A serine at the start of a helix, flanked by aspartate and leucine, marks this site on a phosphopantetheine-containing protein from Enterobacterales. The binder is a nanobody, numbered sequentially along its chain rather than by an antibody scheme. Every structure and binding effect here is a computed estimate, and none has been measured.

Target sequence: MSEVIKSEIYSIVCEMLCDAKDLEPETLSEDLPLKSLKLDSLDYVELMVLVKREFDISLSADMFIEHPDMTLGEMCQMLEALR

Starting nanobody: QVQLQESGGGLVQAGGSLRLSCAASGGTEGLLRMAWFRQAPGKAREFAAGIDIIGGNTDYEDSVKGRFTISRDNAKNTMYLQMNSLKPEDTAVYYCAAVENYSRDLRRAVEGYDYWGKGTQVTVSS

Predicted complex (target, then binder):
């Protein structure tokens, strides 16, 4: 409950993921490993573009490559730290 | 620019195993996908296995599923193809391929890849 209220980043990222993978919002949670979503490299590029556009955060592919077991919540925390 | 070097090919008896390696160098930060293609004598170069670099998603041509495993070592910029239960019909030159801005529609097509290795021969004897 509180994670939705606390993070604009989480909300916008979840919306993108639901659209990209045709998912219902209820299937996403902070504890969900990103790798379980079967994102391809183009999905990750789209995510990097999104966060640059919406939050002026510059991500590199290495951030995802170096953290292969990262959860959705952990990714959003990393993004908050990079703002 | 990007250079790909295959290794690990050779002669093996049917039922045997080989592990191919493809080392990538020369400006590899933009690569999004790598793949193995193979070309049997008298045939077109055909997709065997592919891997997305960022997400690690893999896909396989139907005839190699369950026998071949593609993987990548991020620290070494090296892709691998573990080939088990080899059959004479797996005999081919195996090519490493890579691409920066790929189309999902072309992920299994030769036209979808910009960089190619010289190939390594795999021969499976009966």
């Amino acid at each position: 409950m509180s994670e939705v209220i606390k993070s604009e980043i989480y909300s916008i990222v979840c919306e993108m993921l639901c659209d990209a993978k045709d998912l219902e919002p209820e299937t996403l949670s902070e504890d969900l490993p990103l790798k379980s979503l079967k994102l391809d490299s183009l999905d990750y590029v789209e995510l990097m573009v999104l966060v640059k556009r919406e939050f002026d955060i510059s991500l590199s592919a290495d951030m995802f490559i170096e953290h292969p077991d990262m959860t959705l919540g952990e990714m959003c925390q990393m993004l908050e730290a990079l703002r | 620019q990007v250079q790909l070097q295959e290794s690990g090919g050779g002669l093996v008896q049917a039922g045997g195993s080989l592990r191919l390696s493809c080392a990538a160098s020369g400006g590899t930060e933009g690569l999004l996908r790598m793949a193995w293609f193979r070309q049997a004598p008298g045939k077109a170069r055909e997709f065997a296995a592919g891997i997305d670099i960022i997400g690690g998603n893999t896909d396989y041509e139907d005839s190699v599923k369950g026998r071949f495993t593609i993987s990548r070592d991020n620290a070494k910029n090296t892709m691998y193809l573990q080939m088990n239960s080899l059959k004479p019909e797996d005999t081919a030159v195996y090519y490493c391929a890579a691409v920066e801005n790929y189309s999902r529609d072309l992920r299994r097509a030769v036209e979808g890849y910009d960089y190619w290795g010289k190939g390594t021969q795999v021969t499976v004897s009966s």

The serine is the target's Ser41. Around it lie the acidic Asp40 and Asp43, a loop bearing Lys38 and Leu39, and a largely nonpolar helical surface that includes Leu42, Tyr44, Val45, Ala61, Phe64 and Ile65. The starting binder meets this site with all three CDR loops and with framework Asn74. All edits are to the binder.

The first variant is N57F, in CDR2, where Asn57 hydrogen-bonds to the backbone of the target's Lys38 and Leu39 and rests against Lys38. I'd call N57F a predicted gain for binding, and it becomes the running best. Phe57 only grazes target residues 38 to 40. Elsewhere, binder Asp52 gains a hydrogen bond to the Ser41 backbone, and binder Leu32 loses touch with Val45. The asparagine's bonds appear dispensable, perhaps because an exposed backbone is equally well satisfied by water.

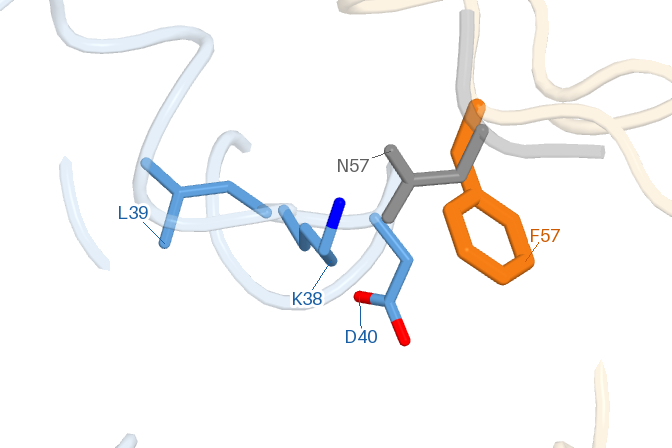
N57F beside target Lys38, Leu39 and Asp40, with the old side chain gray, the new one orange and target residues blue. Dashes in these pictures mark polar contacts in a single prediction; the text goes by what most predictions agree on, which may be fewer bonds.

Y102V replaces a CDR3 tyrosine that lies against the target's Ser41 and Leu42. The edit is likely detrimental to binding relative to the running best. Val102 still reaches Leu42 but not Ser41, while binder Leu32 regains Val45. In this setting, the smaller side chain probably leaves useful surface uncovered.

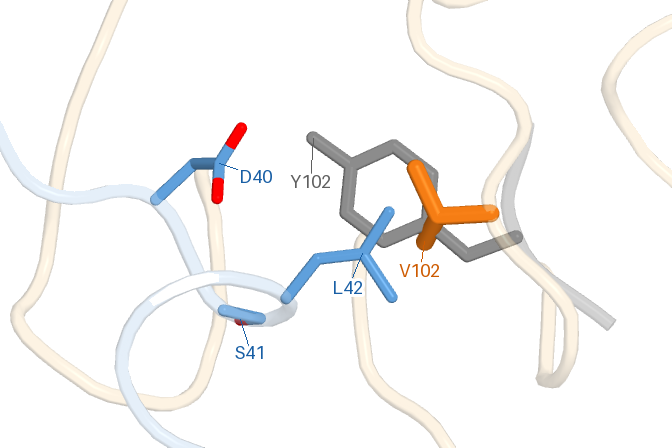
Y102V with target Asp40, Ser41 and Leu42.

L32A shortens a CDR1 leucine that sits against the target's Ser41 and hydrogen-bonds to it through the main chain. Carrying L32A, the binder is predicted to attach far less firmly. No reliable docked arrangement emerges. Alanine could make the same main-chain bond, so the leucine side chain presumably matters, either by covering the serine or by holding the loop in shape.

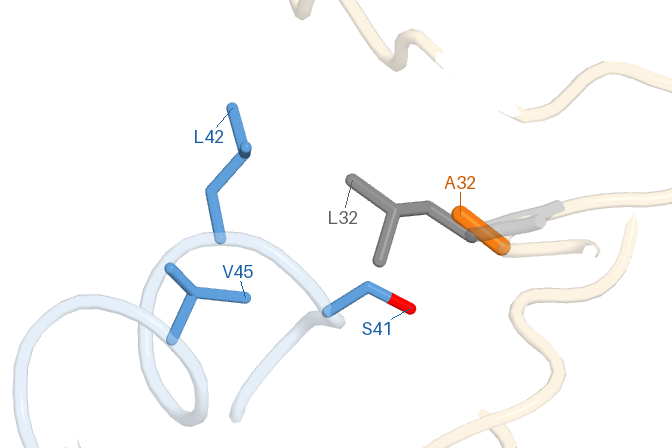
L32A with target Ser41, Leu42 and Val45.

R104K exchanges one cation for another in CDR3, where Arg104 forms salt bridges with the target's Asp40 and Asp43 and leans on Leu42. The R104K mutant should bind less avidly than the running best. Lys104 keeps both salt bridges and touches Asp40 and Leu42, and binder Asp52 adds a hydrogen bond to Ser41. The contacts alone do not explain the loss, though arginine's broad guanidinium group may span two carboxylates better than a single amine does.

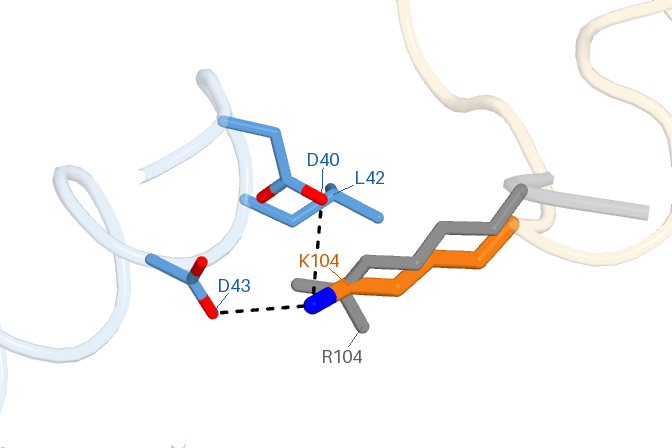
R104K with target Asp40, Leu42 and Asp43.

R104L puts a nonpolar side chain in place of the same arginine, the partner of the target's Asp40, Asp43 and Leu42. I'd call R104L a large predicted loss for binding. The binder can no longer be placed with any certainty. Leucine might suit Leu42, but it would leave the two carboxylates beside a hydrocarbon that cannot pair with them.

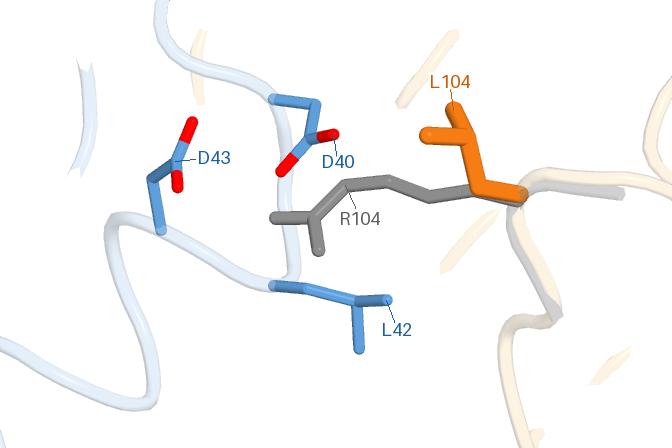
R104L laid onto the earlier design's pose, with target Asp40, Leu42 and Asp43.

I53K+F57L+Y102T alters Ile53, whose main chain bonds to the target's Ser41, Phe57, which brushes the Lys38 loop, and Tyr102, which covers Ser41 and Leu42. The combination is likely very detrimental to binding. The complex is too uncertain for contacts to be read. A new charge in CDR2 and the loss of two aromatic rings are all possible causes, and the variant does not separate them.

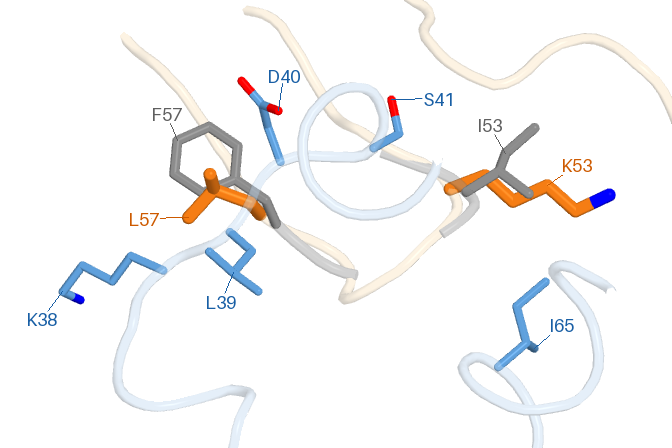
The F57L and I53K edits with target Lys38, Leu39, Asp40, Ser41 and Ile65.

D52Y+I54Y+R104W introduces aromatic rings at three positions. Binder Asp52 lies against the target's Asp40 and Ser41 and bonds to the serine's backbone. Ile54 bonds to Ser41 through its main chain and nestles against Ser41, Tyr44, Ala61 and Phe64, while Arg104 holds the aspartate pair. Carrying these edits, the binder is expected to attach far less firmly. It finds no dependable position on the target. Crowding and the lost salt bridges are plausible reasons, though no one edit can be blamed.

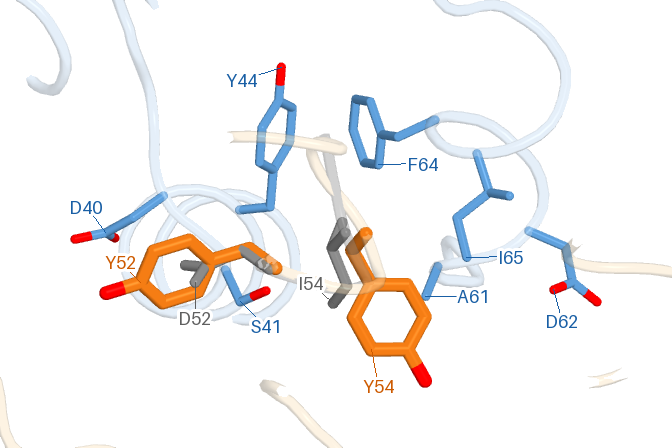
The I54Y and D52Y edits laid onto the earlier design's pose, with target Asp40, Ser41, Tyr44, Ala61, Asp62, Phe64 and Ile65.

L32Y+I53F+F57Q enlarges Leu32 and Ile53, both bonded to the target's Ser41 through their main chains, and places an amide where Phe57 skims the Lys38 loop. This mutant should bind much less avidly than the running best. Its placement is unresolved. Bulky rings may displace the backbone that engages the serine, but their effect cannot be told apart from the glutamine's.

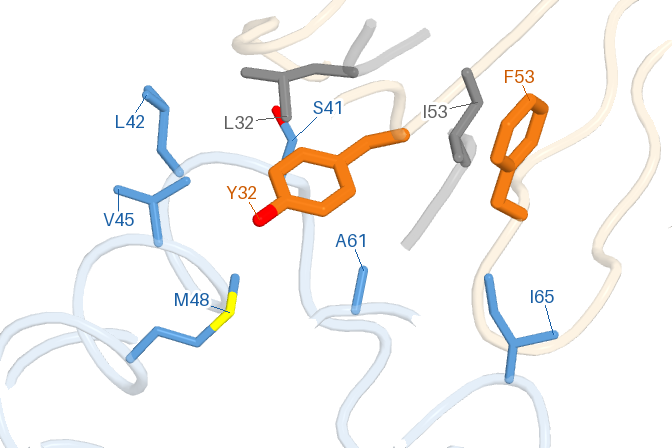
The L32Y and I53F edits with target Ser41, Leu42, Val45, Met48, Ala61 and Ile65.

D52G removes a side chain that bonds to the backbone of the target's Ser41 and sits close to the like-charged Asp40. I'd call D52G a heavy predicted loss for binding. No credible complex results. Any relief from repulsion seems outweighed by the missing hydrogen bond, which suits this spot because backbone NH groups at the start of a helix attract carboxylates. Glycine may also loosen CDR2.

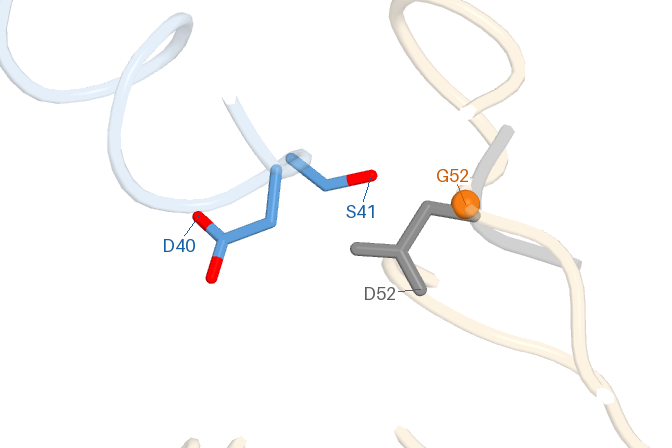
D52G with target Asp40 and Ser41.

I54R replaces the isoleucine lodged against the target's Ser41, Tyr44, Ala61 and Phe64. Relative to the running best, it is likely to be strongly detrimental to binding. The prediction fails to settle on a bound arrangement. A long, charged side chain is presumably ill suited to a mostly nonpolar recess with no obvious partner for it.

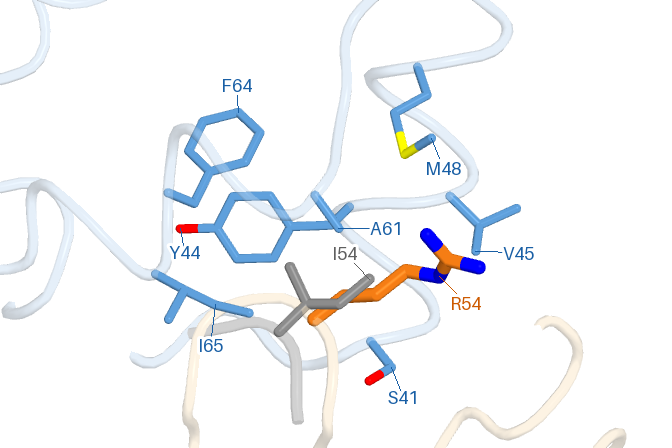
I54R with target Ser41, Tyr44, Val45, Met48, Ala61, Phe64 and Ile65.

L32R+I54L+R104S changes Leu32 at the target's Ser41, Ile54 beside Tyr44, and Arg104 at Asp40 and Asp43. Carrying all three, the binder is predicted to hold on far less firmly. There is no trustworthy interface to inspect. Each position has already proved sensitive on its own, so the variant says little about any individual replacement, even the conservative I54L.

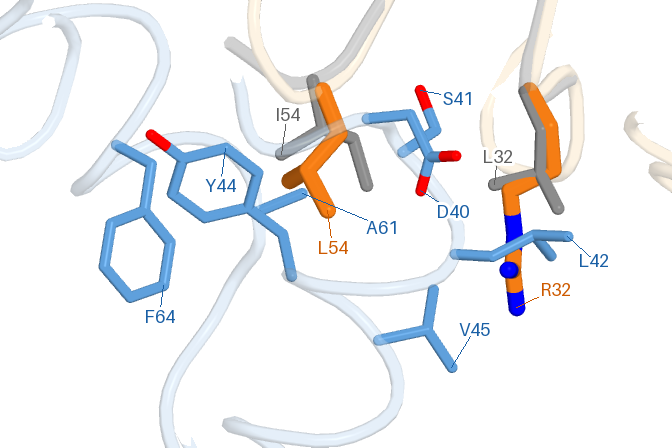
The I54L and L32R edits laid onto the earlier design's pose, with target Asp40, Ser41, Leu42, Tyr44, Val45, Ala61 and Phe64.

L32K puts a cation where the binder's leucine rests on the target's Ser41. The L32K mutant should bind far less avidly than the running best. Again the docking is indeterminate. Lysine has the length that alanine lacks, so the position appears to need leucine's branched, nonpolar shape as well as its reach.

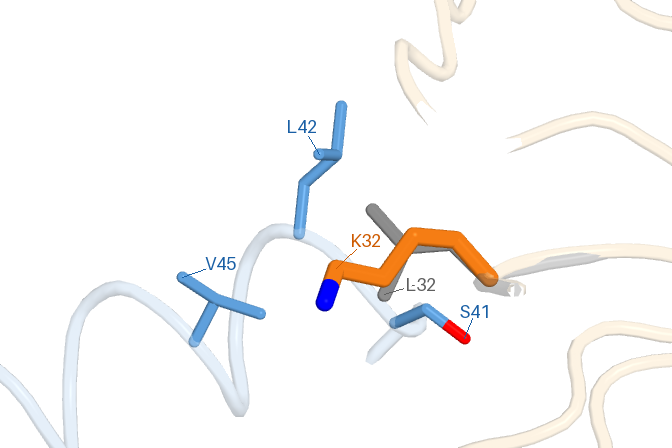
L32K laid onto the earlier design's pose, with target Ser41, Leu42 and Val45.

F57L+V99A+Y102V reduces three side chains: Phe57, in glancing contact with the target's Lys38 loop; Val99, which has no persistent target contact; and Tyr102, against Ser41 and Leu42. I'd call this combination a large predicted gain for binding, and all three edits pass into the new running best. Leu57 settles against Lys38 and Asp40, Ala99 stays clear of the target, and Val102 only brushes Leu42. Binder Asp52 adds a hydrogen bond to Ser41, while Ile53 loses its bond to that serine and Ile54 leaves Phe64.

Leucine may fit the hydrocarbon stem of the target's Lys38 better than a flat ring, and Ala99 may let CDR3 sit differently, but neither edit is isolated. Y102V was unfavorable alone and F57L was part of an unfavorable set, so an edit's effect evidently needs to be judged together with those that accompany it.

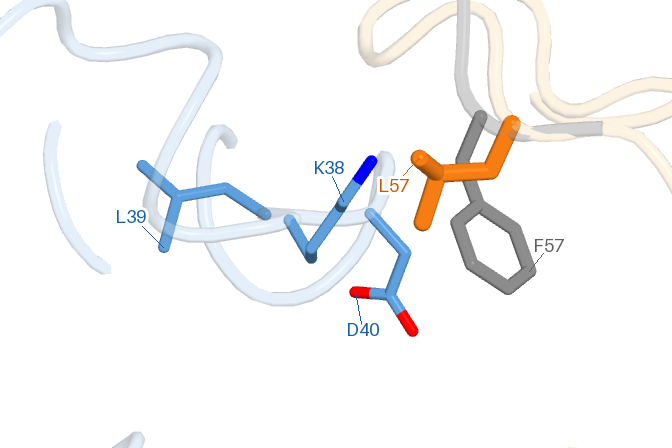
F57L with target Lys38, Leu39 and Asp40.

R104S, on this new background, trims the arginine that still bridges the target's Asp40 and Asp43 and touches Leu42. The edit is likely detrimental to binding relative to the running best. Ser104 makes no lasting target contact, although the complex persists and binder Ile53 recovers its main-chain bond to Ser41. The lost salt bridges are the probable cost. The drop is milder than with leucine, perhaps because serine leaves the acids open to water or because the background differs.

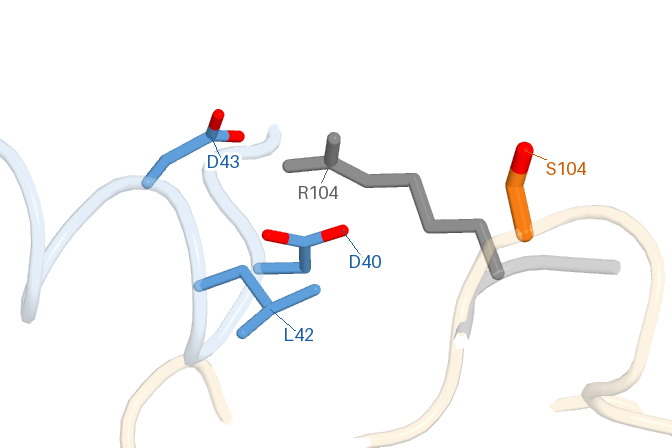
R104S with target Asp40, Leu42 and Asp43.

I54V removes a single carbon from the residue that now contacts the target's Ser41, Tyr44 and Ala61. Carrying I54V, the binder is expected to attach much less firmly. Val54 keeps the main-chain bond and the contacts with Ser41 and Tyr44, but touches Ile65 in place of Ala61. So large a penalty for so small a change suggests that the recess demands a close fit, which nonpolar character alone does not supply.

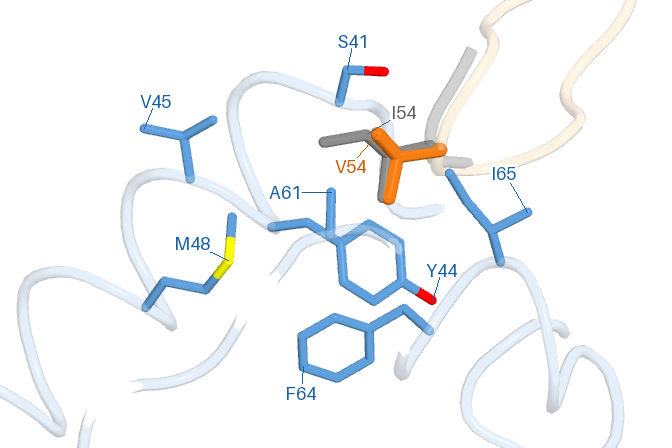
I54V with target Ser41, Tyr44, Val45, Met48, Ala61, Phe64 and Ile65.

L57G+R104D+R108Y strips Leu57 from the target's Lys38 and Asp40, reverses the charge facing Asp40 and Asp43, and replaces Arg108, which has no regular target contact. The mutant should bind far less avidly than the running best. No well-defined complex is obtained. Repulsion between binder Asp104 and the target's aspartates is a natural suspect, but the other edits may contribute.

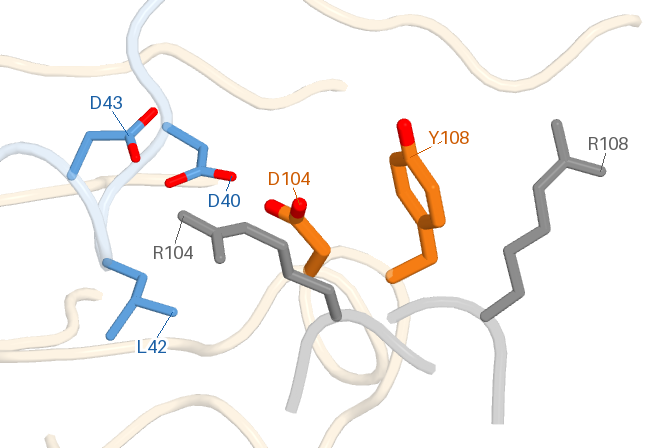
The R104D and R108Y edits with target Asp40, Leu42 and Asp43.

L57N+L106Y+A109S restores the starting asparagine where Leu57 meets the target's Lys38 and Asp40, and changes two CDR3 residues that make no consistent contact. I'd call the set a large predicted loss for binding. The binder's position becomes uncertain. Asn57 was compatible with docking in the starting design, so its return is an incomplete explanation, and the other edits may disturb the shape of CDR3.

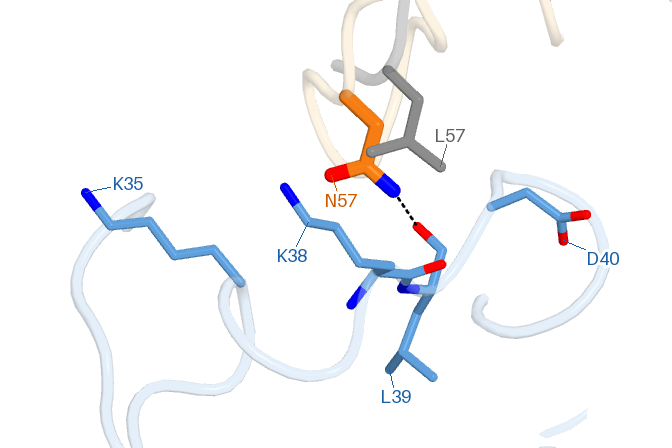
L57N with target Lys35, Lys38, Leu39 and Asp40.

D52H replaces the aspartate that lies near the target's Asp40, presses on Ser41 and now bonds to both the serine and its backbone. The edit is likely to be very detrimental to binding. His52 keeps the backbone bond and the Asp40 contact but loses the other interactions with Ser41, while binder Ile53 regains its bond there. As with glycine, removing the like charge brings no net benefit, which suggests that the compact carboxylate's fit to the serine matters more.

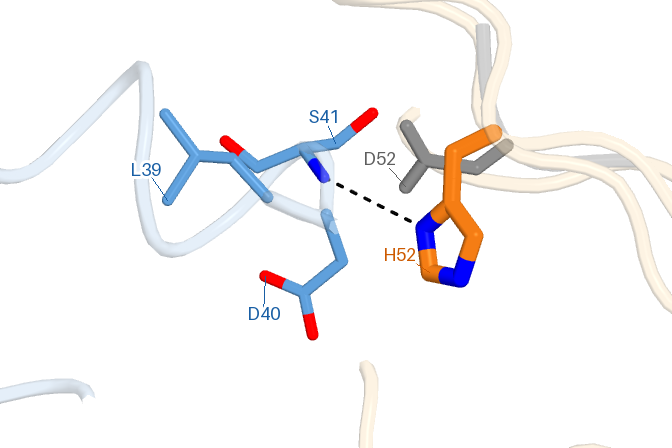
D52H with target Leu39, Asp40 and Ser41.

L57I moves the branch point of the side chain resting on the target's Lys38 and Asp40. Carrying L57I, the binder is predicted to attach about as firmly, and the running best keeps its leucine. Ile57 touches the same two residues. This loop seems to accept either shape of a medium-sized aliphatic side chain.

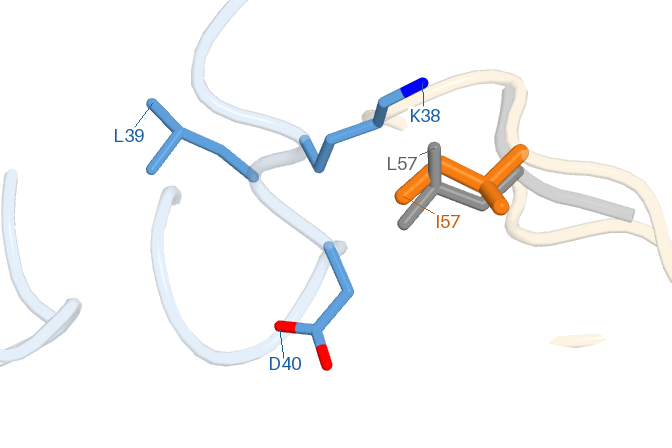
L57I with target Lys38, Leu39 and Asp40.

The best design overall is N57L+V99A+Y102V relative to the start, reached by way of Phe57. It is predicted to bind far better than the starting nanobody, and its interface is modelled with confidence.

Final sequence: QVQLQESGGGLVQAGGSLRLSCAASGGTEGLLRMAWFRQAPGKAREFAAGIDIIGGLTDYEDSVKGRFTISRDNAKNTMYLQMNSLKPEDTAVYYCAAAENVSRDLRRAVEGYDYWGKGTQVTVSS

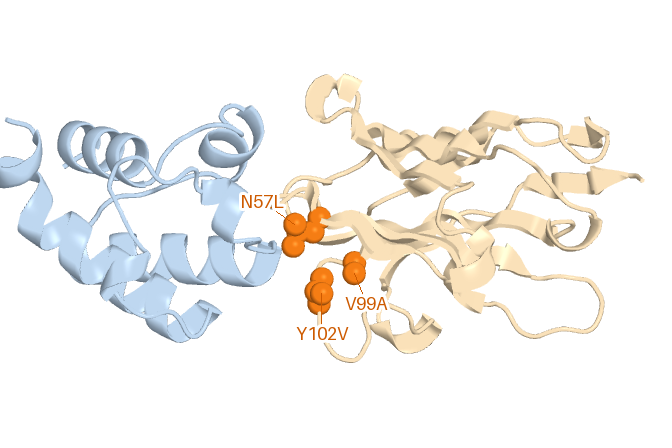
The final complex, with the target pale blue, the binder pale orange and the side chains that differ from the start as orange spheres.

The predictions favor a binder that surrounds the target's Ser41 closely. Leucine at binder position 32 and isoleucine at 54 supply nonpolar cover and main-chain hydrogen bonds, with Ile54 also reaching the target's Tyr44 and Ala61. Aspartate is preferred at 52 for its hydrogen bonds to the serine, despite the neighboring acid. At 104, arginine pairs with the target's Asp40 and Asp43 and does better than lysine. Leucine or isoleucine suits position 57, against the target's Lys38 and Asp40. Ala99 and Val102 are supported only in combination with Leu57, and binder Asn74 touches the target's Ile65 but remains untested.

The same predictions argue against shortening or charging positions 32 and 54, replacing Asp52, or removing the positive charge at 104. Aromatic rings around the serine at 32 and 52 to 54 also look unpromising, although apart from His52 they appear only in combined edits.